The target is the NOG1 N-terminal helical domain-containing protein from an Altiarchaeales archaeon: MDSKEDAVLARSRDKLKRDVETSVLKSADDILNIAEVAIGDPQRYRAFRSKVLRSANDAVREIKKTIDMNYQVLFVPTNEDIIQVRRPSISDRQV

The starting binder is an 82-residue minibinder: MLKKVIKKIFKKLIESSEELFKKAIKNKISPKIILLIFFIFFKFFFDVLSDDDPELEKEFKKFVKKAIKKFKKKIKKAKKKK

Co-folded model of the target and the binder:
Amino acid sequence: MDSKEDAVLARSRDKLKRDVETSVLKSADDILNIAEVAIGDPQRYRAFRSKVLRSANDAVREIKKTIDMNYQVLFVPTNEDIIQVRRPSISDRQV
Amino acid sequence: MLKKVIKKIFKKLIESSEELFKKAIKNKISPKIILLIFFIFFKFFFDVLSDDDPELEKEFKKFVKKAIKKFKKKIKKAKKKK
């Protein structure tokens, strides 16, 4: 009855999660390629790299949560008065 | 790290967000959700890239504001074409 539609939506949700993860991790890689040249010092670069990768992973996690929290409206065209968007609580500090 | 290099990094981050934006629009993702994804995307890199420097914070916020305005404009244009 509705299981085929749920499967299509789940595949589309999972594809979006993969596309986001790929894009965030590529952004981190681009940042690190620039920083590796600019920093020079391997120890300072490794410290910066750790911070960038941690932020990238946290961003991926929070965006995936946001996608899951808004699953039912992911593909509904936006009317400003109709769609209520749920966002996860985002701490200014990481765990 | 030099402010020049950090501004180059800001530009690369904006370019990556534009590529993700194009994919999301192609896949018919709700515009409000697209903008929320980008808010989160930029927020998590902000702390690392600004390095507690108020001047870099201002510059990063400028680049993000421009990107968000561009995305909103493209979303409105897509709605009008229908």

The site spans target helices running roughly from S12 to N70, plus a loop around L74 and F75. Nonpolar target residues such as V24, I31, I34 and I63 lie among charged ones such as D19, D30 and E62. The binder meets them with two helices and the loop between.

All structures and binding outcomes here are computer predictions, not measurements. Each design is compared with the parent sequence, the best one up to that point. Swaps always refer to the binder.

## Position 48

What does V48A do in the binder's second helix?

Computed binding goes down, and the swap is dropped. Valine rests against target F48 and K51, whereas alanine touches K51 and V52. The shorter side chain probably leaves the target's aromatic ring less well covered.

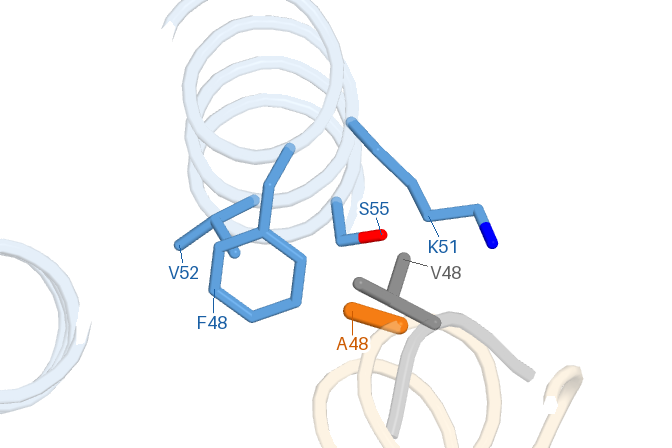
V48A is shown with the old side chain in gray, the new one in orange, and target F48, K51, V52 and S55 in blue. Dashes in these pictures mark polar contacts in a single prediction; the text follows the consensus of the predictions, so the two can differ.

## Position 29

How does I29V fare in the loop between the helices?

It is predicted to be helpful and enters the parent sequence. Both side chains lie against target L16 and F75, so the contacts do not explain the gain. Valine keeps the branched, nonpolar character with one carbon fewer and may fit more comfortably.

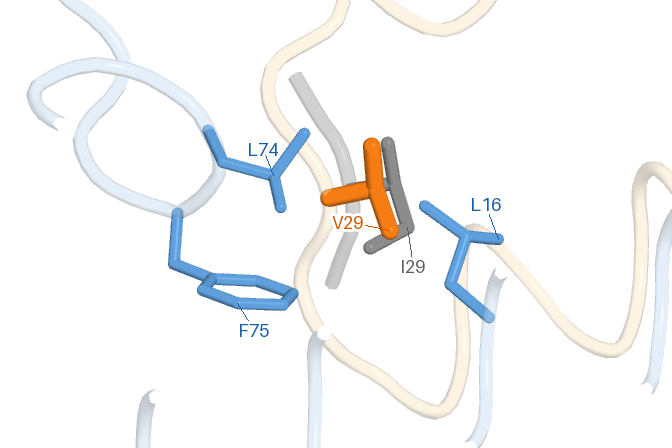
I29V is shown near target L16, L74 and F75.

## Positions 32 and 37

What happens with K32I/I37F in the second helix?

Predicted affinity is much lower, and the pair is discarded. The model cannot place this binder reliably, so its contacts are unknown. In the parent, K32 has no persistent partner, while I37 nestles against target I63 and I67. A rigid ring might crowd that spot, but the two swaps cannot be separated.

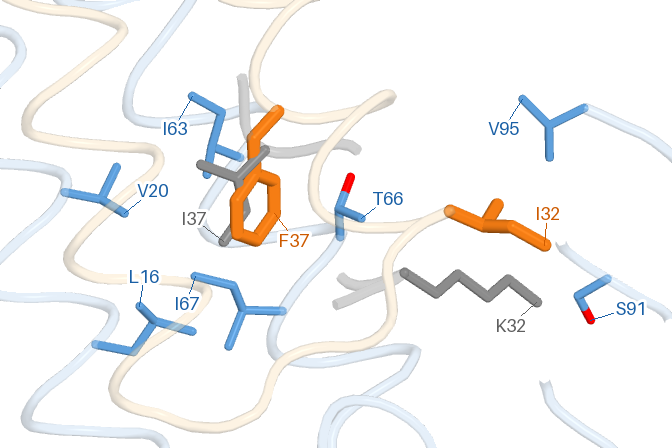
K32I/I37F is shown with target L16, V20, I63, T66 and I67.

## Positions 36 and 37

What about the neighboring swaps L36Q/I37L?

Computed binding drops sharply, so the parent stays. Binder L36 leans on target T66, but the polar glutamine only grazes T66 and N70. Leucine at 37 keeps target I63 and I67 and adds T66. Lost nonpolar contact at 36, different branching at 37, or both could be responsible.

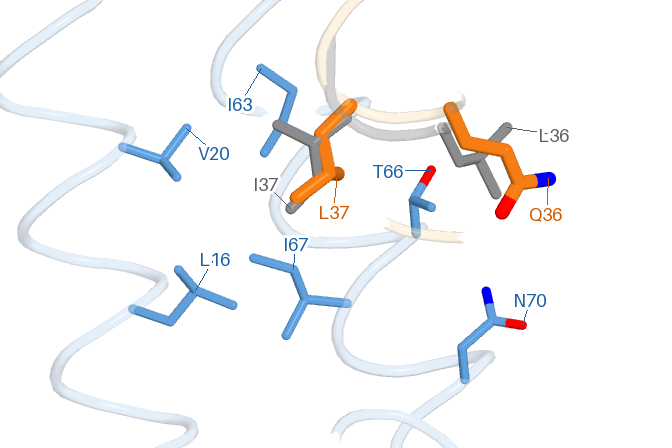
L36Q/I37L is shown with target I63, T66, I67 and N70.

## Position 45

What is the effect of F45I in the second helix?

The swap is predicted to be very harmful and is not kept. Phenylalanine spans target V24, S27, I31 and A56, while isoleucine merely brushes I31. Binder F44 also shifts from target D58 and E62 toward V24 and A56. The ring appears to fill a space between target helices that a smaller nonpolar group cannot.

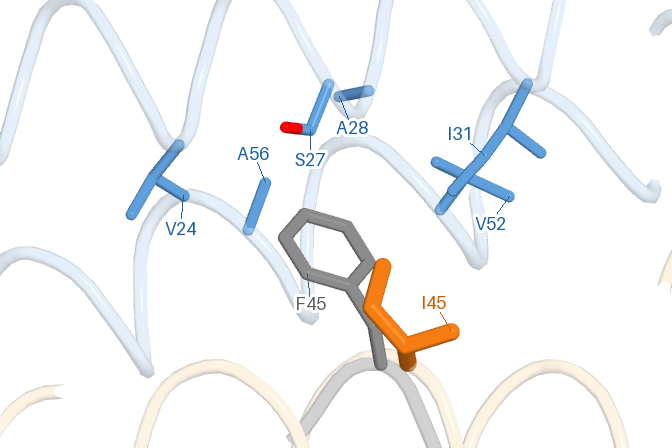
F45I is shown among target V24, S27, I31 and A56.

## Positions 16 and 44

How does S16N/F44Y, with one swap in each helix, turn out?

Predicted affinity is higher, and both swaps join I29V in the parent sequence. Serine hydrogen-bonds to target S27. Asparagine, longer and able to both donate and accept, bonds to K26, S27 and D30 and makes a backbone hydrogen bond with S23.

Tyrosine keeps phenylalanine's contacts with target D58, A59 and E62, adds S55, and hydrogen-bonds to E62. Binder K43 also gains a salt bridge to E62. Both swaps plausibly suit their polar surroundings, though neither can take the credit alone.

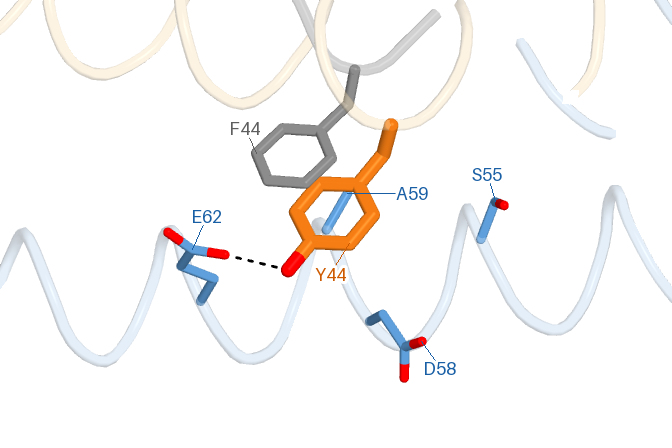
F44Y is shown beside target S55, D58, A59 and E62.

## Positions 27 and 40

What comes of N27Q/I40L?

The pair is predicted to be harmless but no help, and the parent stands. At the end of the first helix, asparagine skims target S12, K15 and F75, while glutamine reaches K15 and hydrogen-bonds to the S12 backbone. In the second helix, leucine meets target E62, I63 and T66 just as isoleucine does. Binder K43 loses its salt bridge, with no evident net cost.

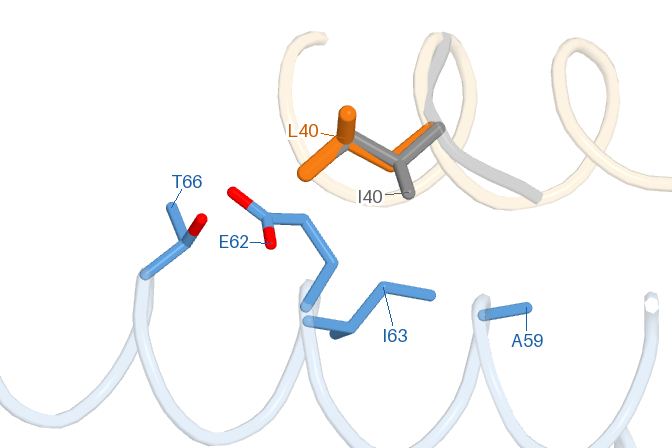
I40L is shown against target A59, E62, I63 and T66.

## Positions 23 and 27

What does K23M/N27Q do in the first helix?

Computed binding is about the same, so neither swap is adopted. Lysine touches target D19, and methionine extends this to L16 and V20. Glutamine now hydrogen-bonds to D19. Meanwhile binder N16 loses its backbone bond with target S23 and binder L20 leaves D19, so gains and losses may cancel.

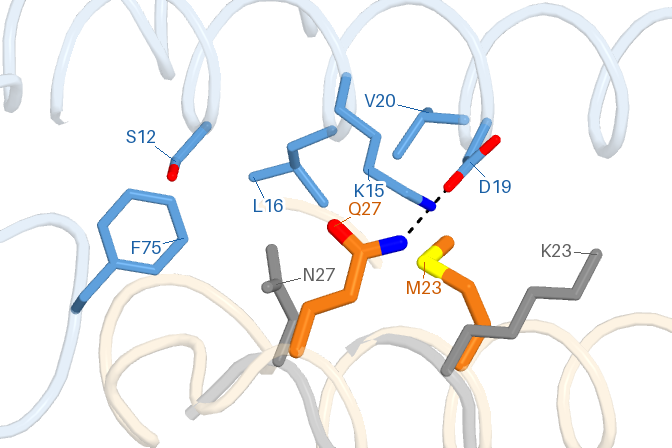
K23M/N27Q is shown near target K15, L16, D19 and V20.

## Positions 13 and 20

How does L13N/L20S fare along the first helix?

Predicted affinity is far lower, and the parent is retained. Binder L13 covers target S27 and I31, while asparagine offers only a hydrogen bond to S27. Binder L20 lies across target D19, V20 and S23, which serine hardly reaches. The new bond seems a poor trade for the buried nonpolar surface, though each swap's share is unknown.

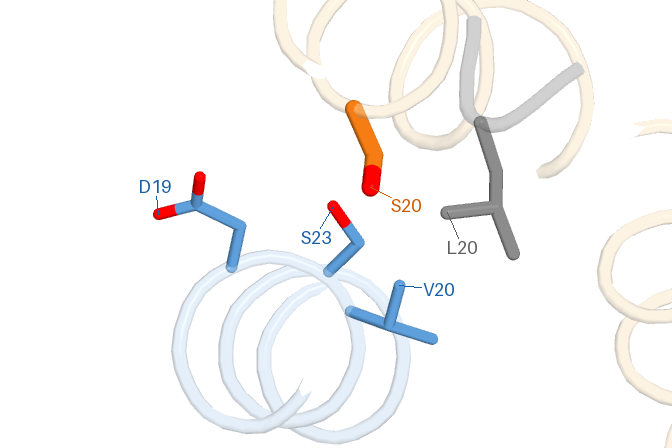
L20S is shown facing target D19, V20 and S23.

## Positions 1 and 8

What follows from M1L/K8E near the binder's N-terminus?

The pair is predicted to be harmful and is set aside. Leucine touches target I39 and F48 as methionine does, and position 8 stays against target I34 despite its reversed charge. The distant salt bridge from binder K43 disappears, but that also happens without penalty in N27Q/I40L. The contacts offer no clear explanation.

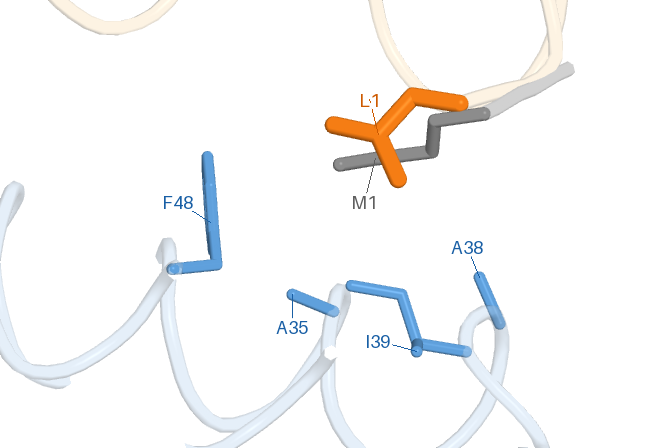
M1L is shown near target A35, A38, I39 and F48.

## Position 8

What does K8E do by itself?

Computed binding holds steady, and the parent is unchanged. Either residue can lay the carbon portion of its side chain against target I34, so charge seems unimportant here. This points to M1L, alone or in combination, as the source of the previous loss. Methionine's flexible chain may fit its patch better.

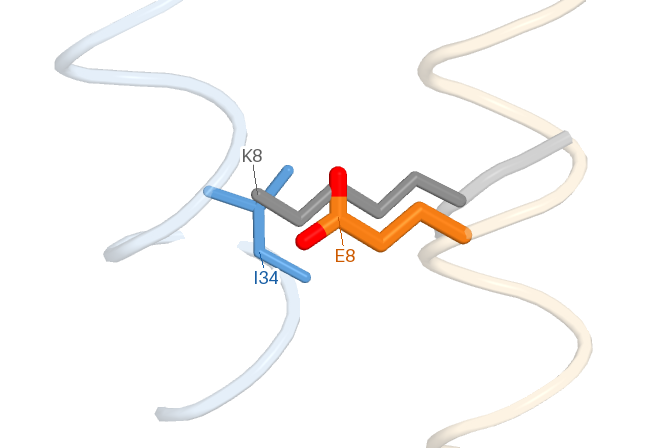
K8E is shown beside target I34.

## Positions 27 and 82

How does N27Q/K82Q compare with the parent?

Predicted affinity barely moves, and the pair is not carried forward. Glutamine at 27 touches target K15 and hydrogen-bonds to D19, where asparagine makes only glancing contacts. At the binder's C-terminus, lysine grazes target N79 and glutamine finds no lasting partner. Both positions look peripheral.

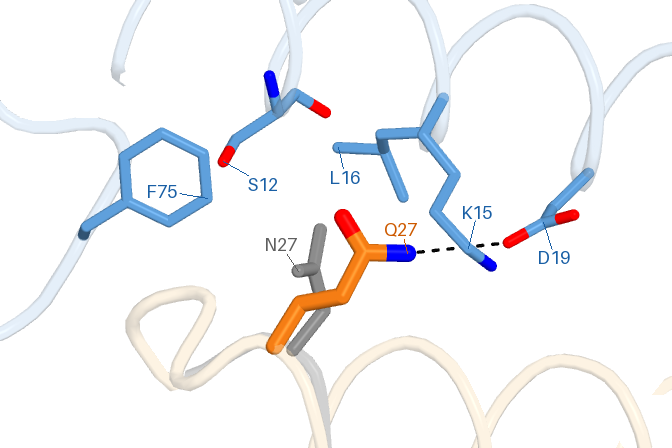
N27Q is shown with target S12, K15, L16, D19 and F75.

## Positions 13 and 43

What is the result of L13K/K43R?

Computed binding falls steeply, and both swaps are dropped. No dependable bound arrangement emerges, so only the parent's contacts offer clues. Arginine could in principle keep the salt bridge from binder K43 to target E62, whereas lysine at 13 would bring a charge to nonpolar target I31. That makes L13K the likelier cause, consistent with the loss for L13N/L20S, though it is never tested alone.

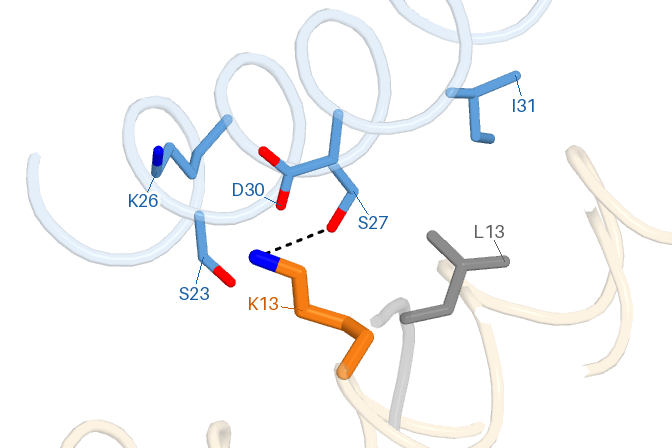
L13K is shown near target K26, S27, D30 and I31.

## Positions 37 and 43

What does I37Y/K43N do in the second helix?

It is predicted to be harmful, leaving the parent in place. Isoleucine sits among target L16, V20, I63 and I67. Tyrosine keeps V20 and I63 and hydrogen-bonds to S23, but gives up L16 and I67. Asparagine at 43 loses the salt bridge to target E62. Every replacement of binder I37 accompanies a loss, suggesting a shape-sensitive pocket, but each comes with a second swap.

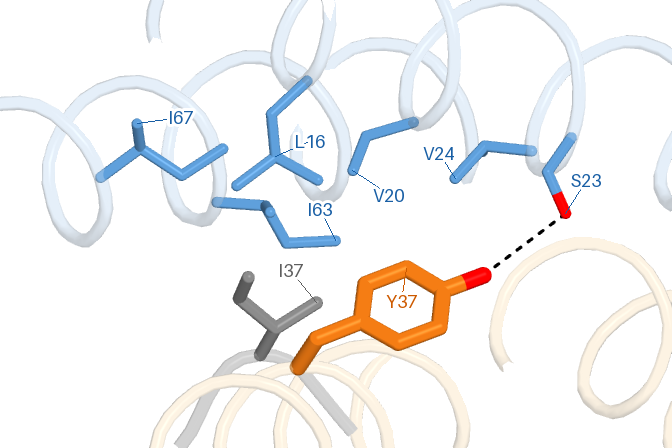
I37Y is shown among target L16, V20, S23, I63 and I67.

## Position 82

What happens with K82Q alone?

The swap is predicted to be harmless, with no gain to carry forward. The lysine's faint touch on target N79 disappears and nothing replaces it. A probably mobile chain end would be expected to contribute little.

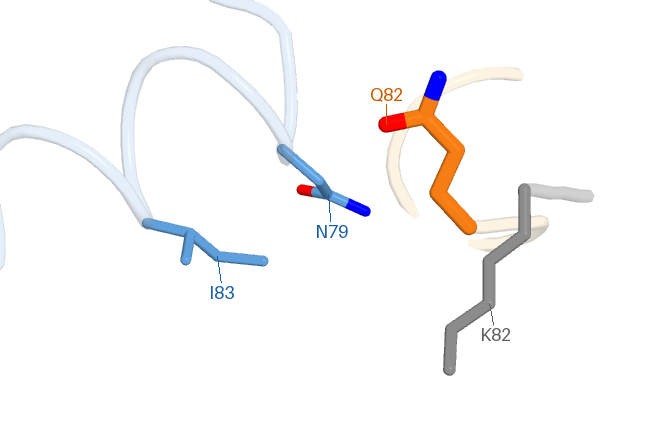
K82Q is shown with target N79 and I83.

## Positions 1 and 45

How does M1D/F45L turn out?

Predicted affinity is lower, so the parent stays. Charged aspartate abandons methionine's nonpolar partners, target I39 and F48. Leucine at 45 keeps target I31 and A56 but loses V24, S27 and A28. The smaller footprint echoes F45I, although either swap could contribute here.

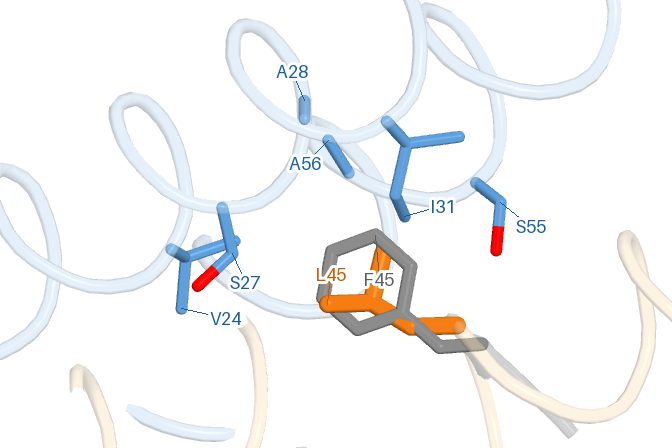
F45L is shown with target V24, S27, A28, I31 and A56.

## Position 27

What does N27Q do on its own?

Computed binding is essentially unchanged, and the swap is not adopted. Glutamine turns asparagine's light contacts into a hydrogen bond with the target's S12 backbone and a firmer touch on K15. Its bonding partner varies between S12 and D19 across designs, suggesting an exposed bond worth little more than one to water.

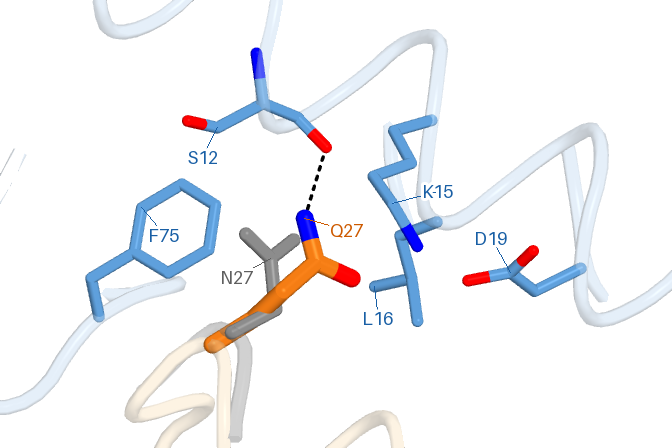
N27Q is shown near target S12, K15, L16, D19 and F75.

## What the target asks of a binder

The best design carries S16N/I29V/F44Y and has much higher predicted affinity than the starting binder: MLKKVIKKIFKKLIENSEELFKKAIKNKVSPKIILLIFFIFFKYFFDVLSDDDPELEKEFKKFVKKAIKKFKKKIKKAKKKK

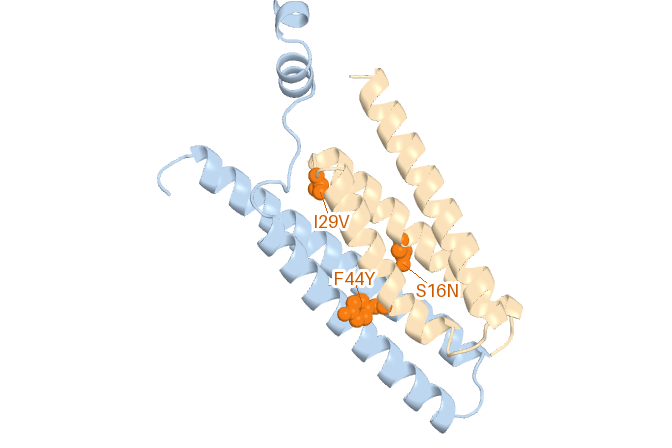
The whole final complex shows the target in pale blue, the binder in pale orange, and the changed side chains as orange spheres.

The predictions favor a closely fitted nonpolar core. The clearest evidence from single swaps is for a large ring at binder position 45, spanning target V24, I31 and A56, for valine over alanine at 48, against target F48, and for valine over isoleucine at 29, against target L16 and F75. Paired swaps also support keeping binder M1, L13, L20, L36 and I37, with less certainty about each.

Around that core, the predictions favor polar groups that reach polar partners. The supported combination is binder N16, bonding to target K26, S27 and D30, with binder Y44, bonding to target E62. The binder's loop also holds target L74 and V76 through backbone hydrogen bonds, a feature no swap tests directly.

Binder positions 8, 27 and 82 tolerate the swaps tried, as 23 and 40 do in pairs, but none improves computed binding. The changes to avoid, by these predictions, are shrinking the side chains at 45 and 48, replacing I37, and putting polar or charged groups where the binder covers nonpolar target surface, even when they add a hydrogen bond.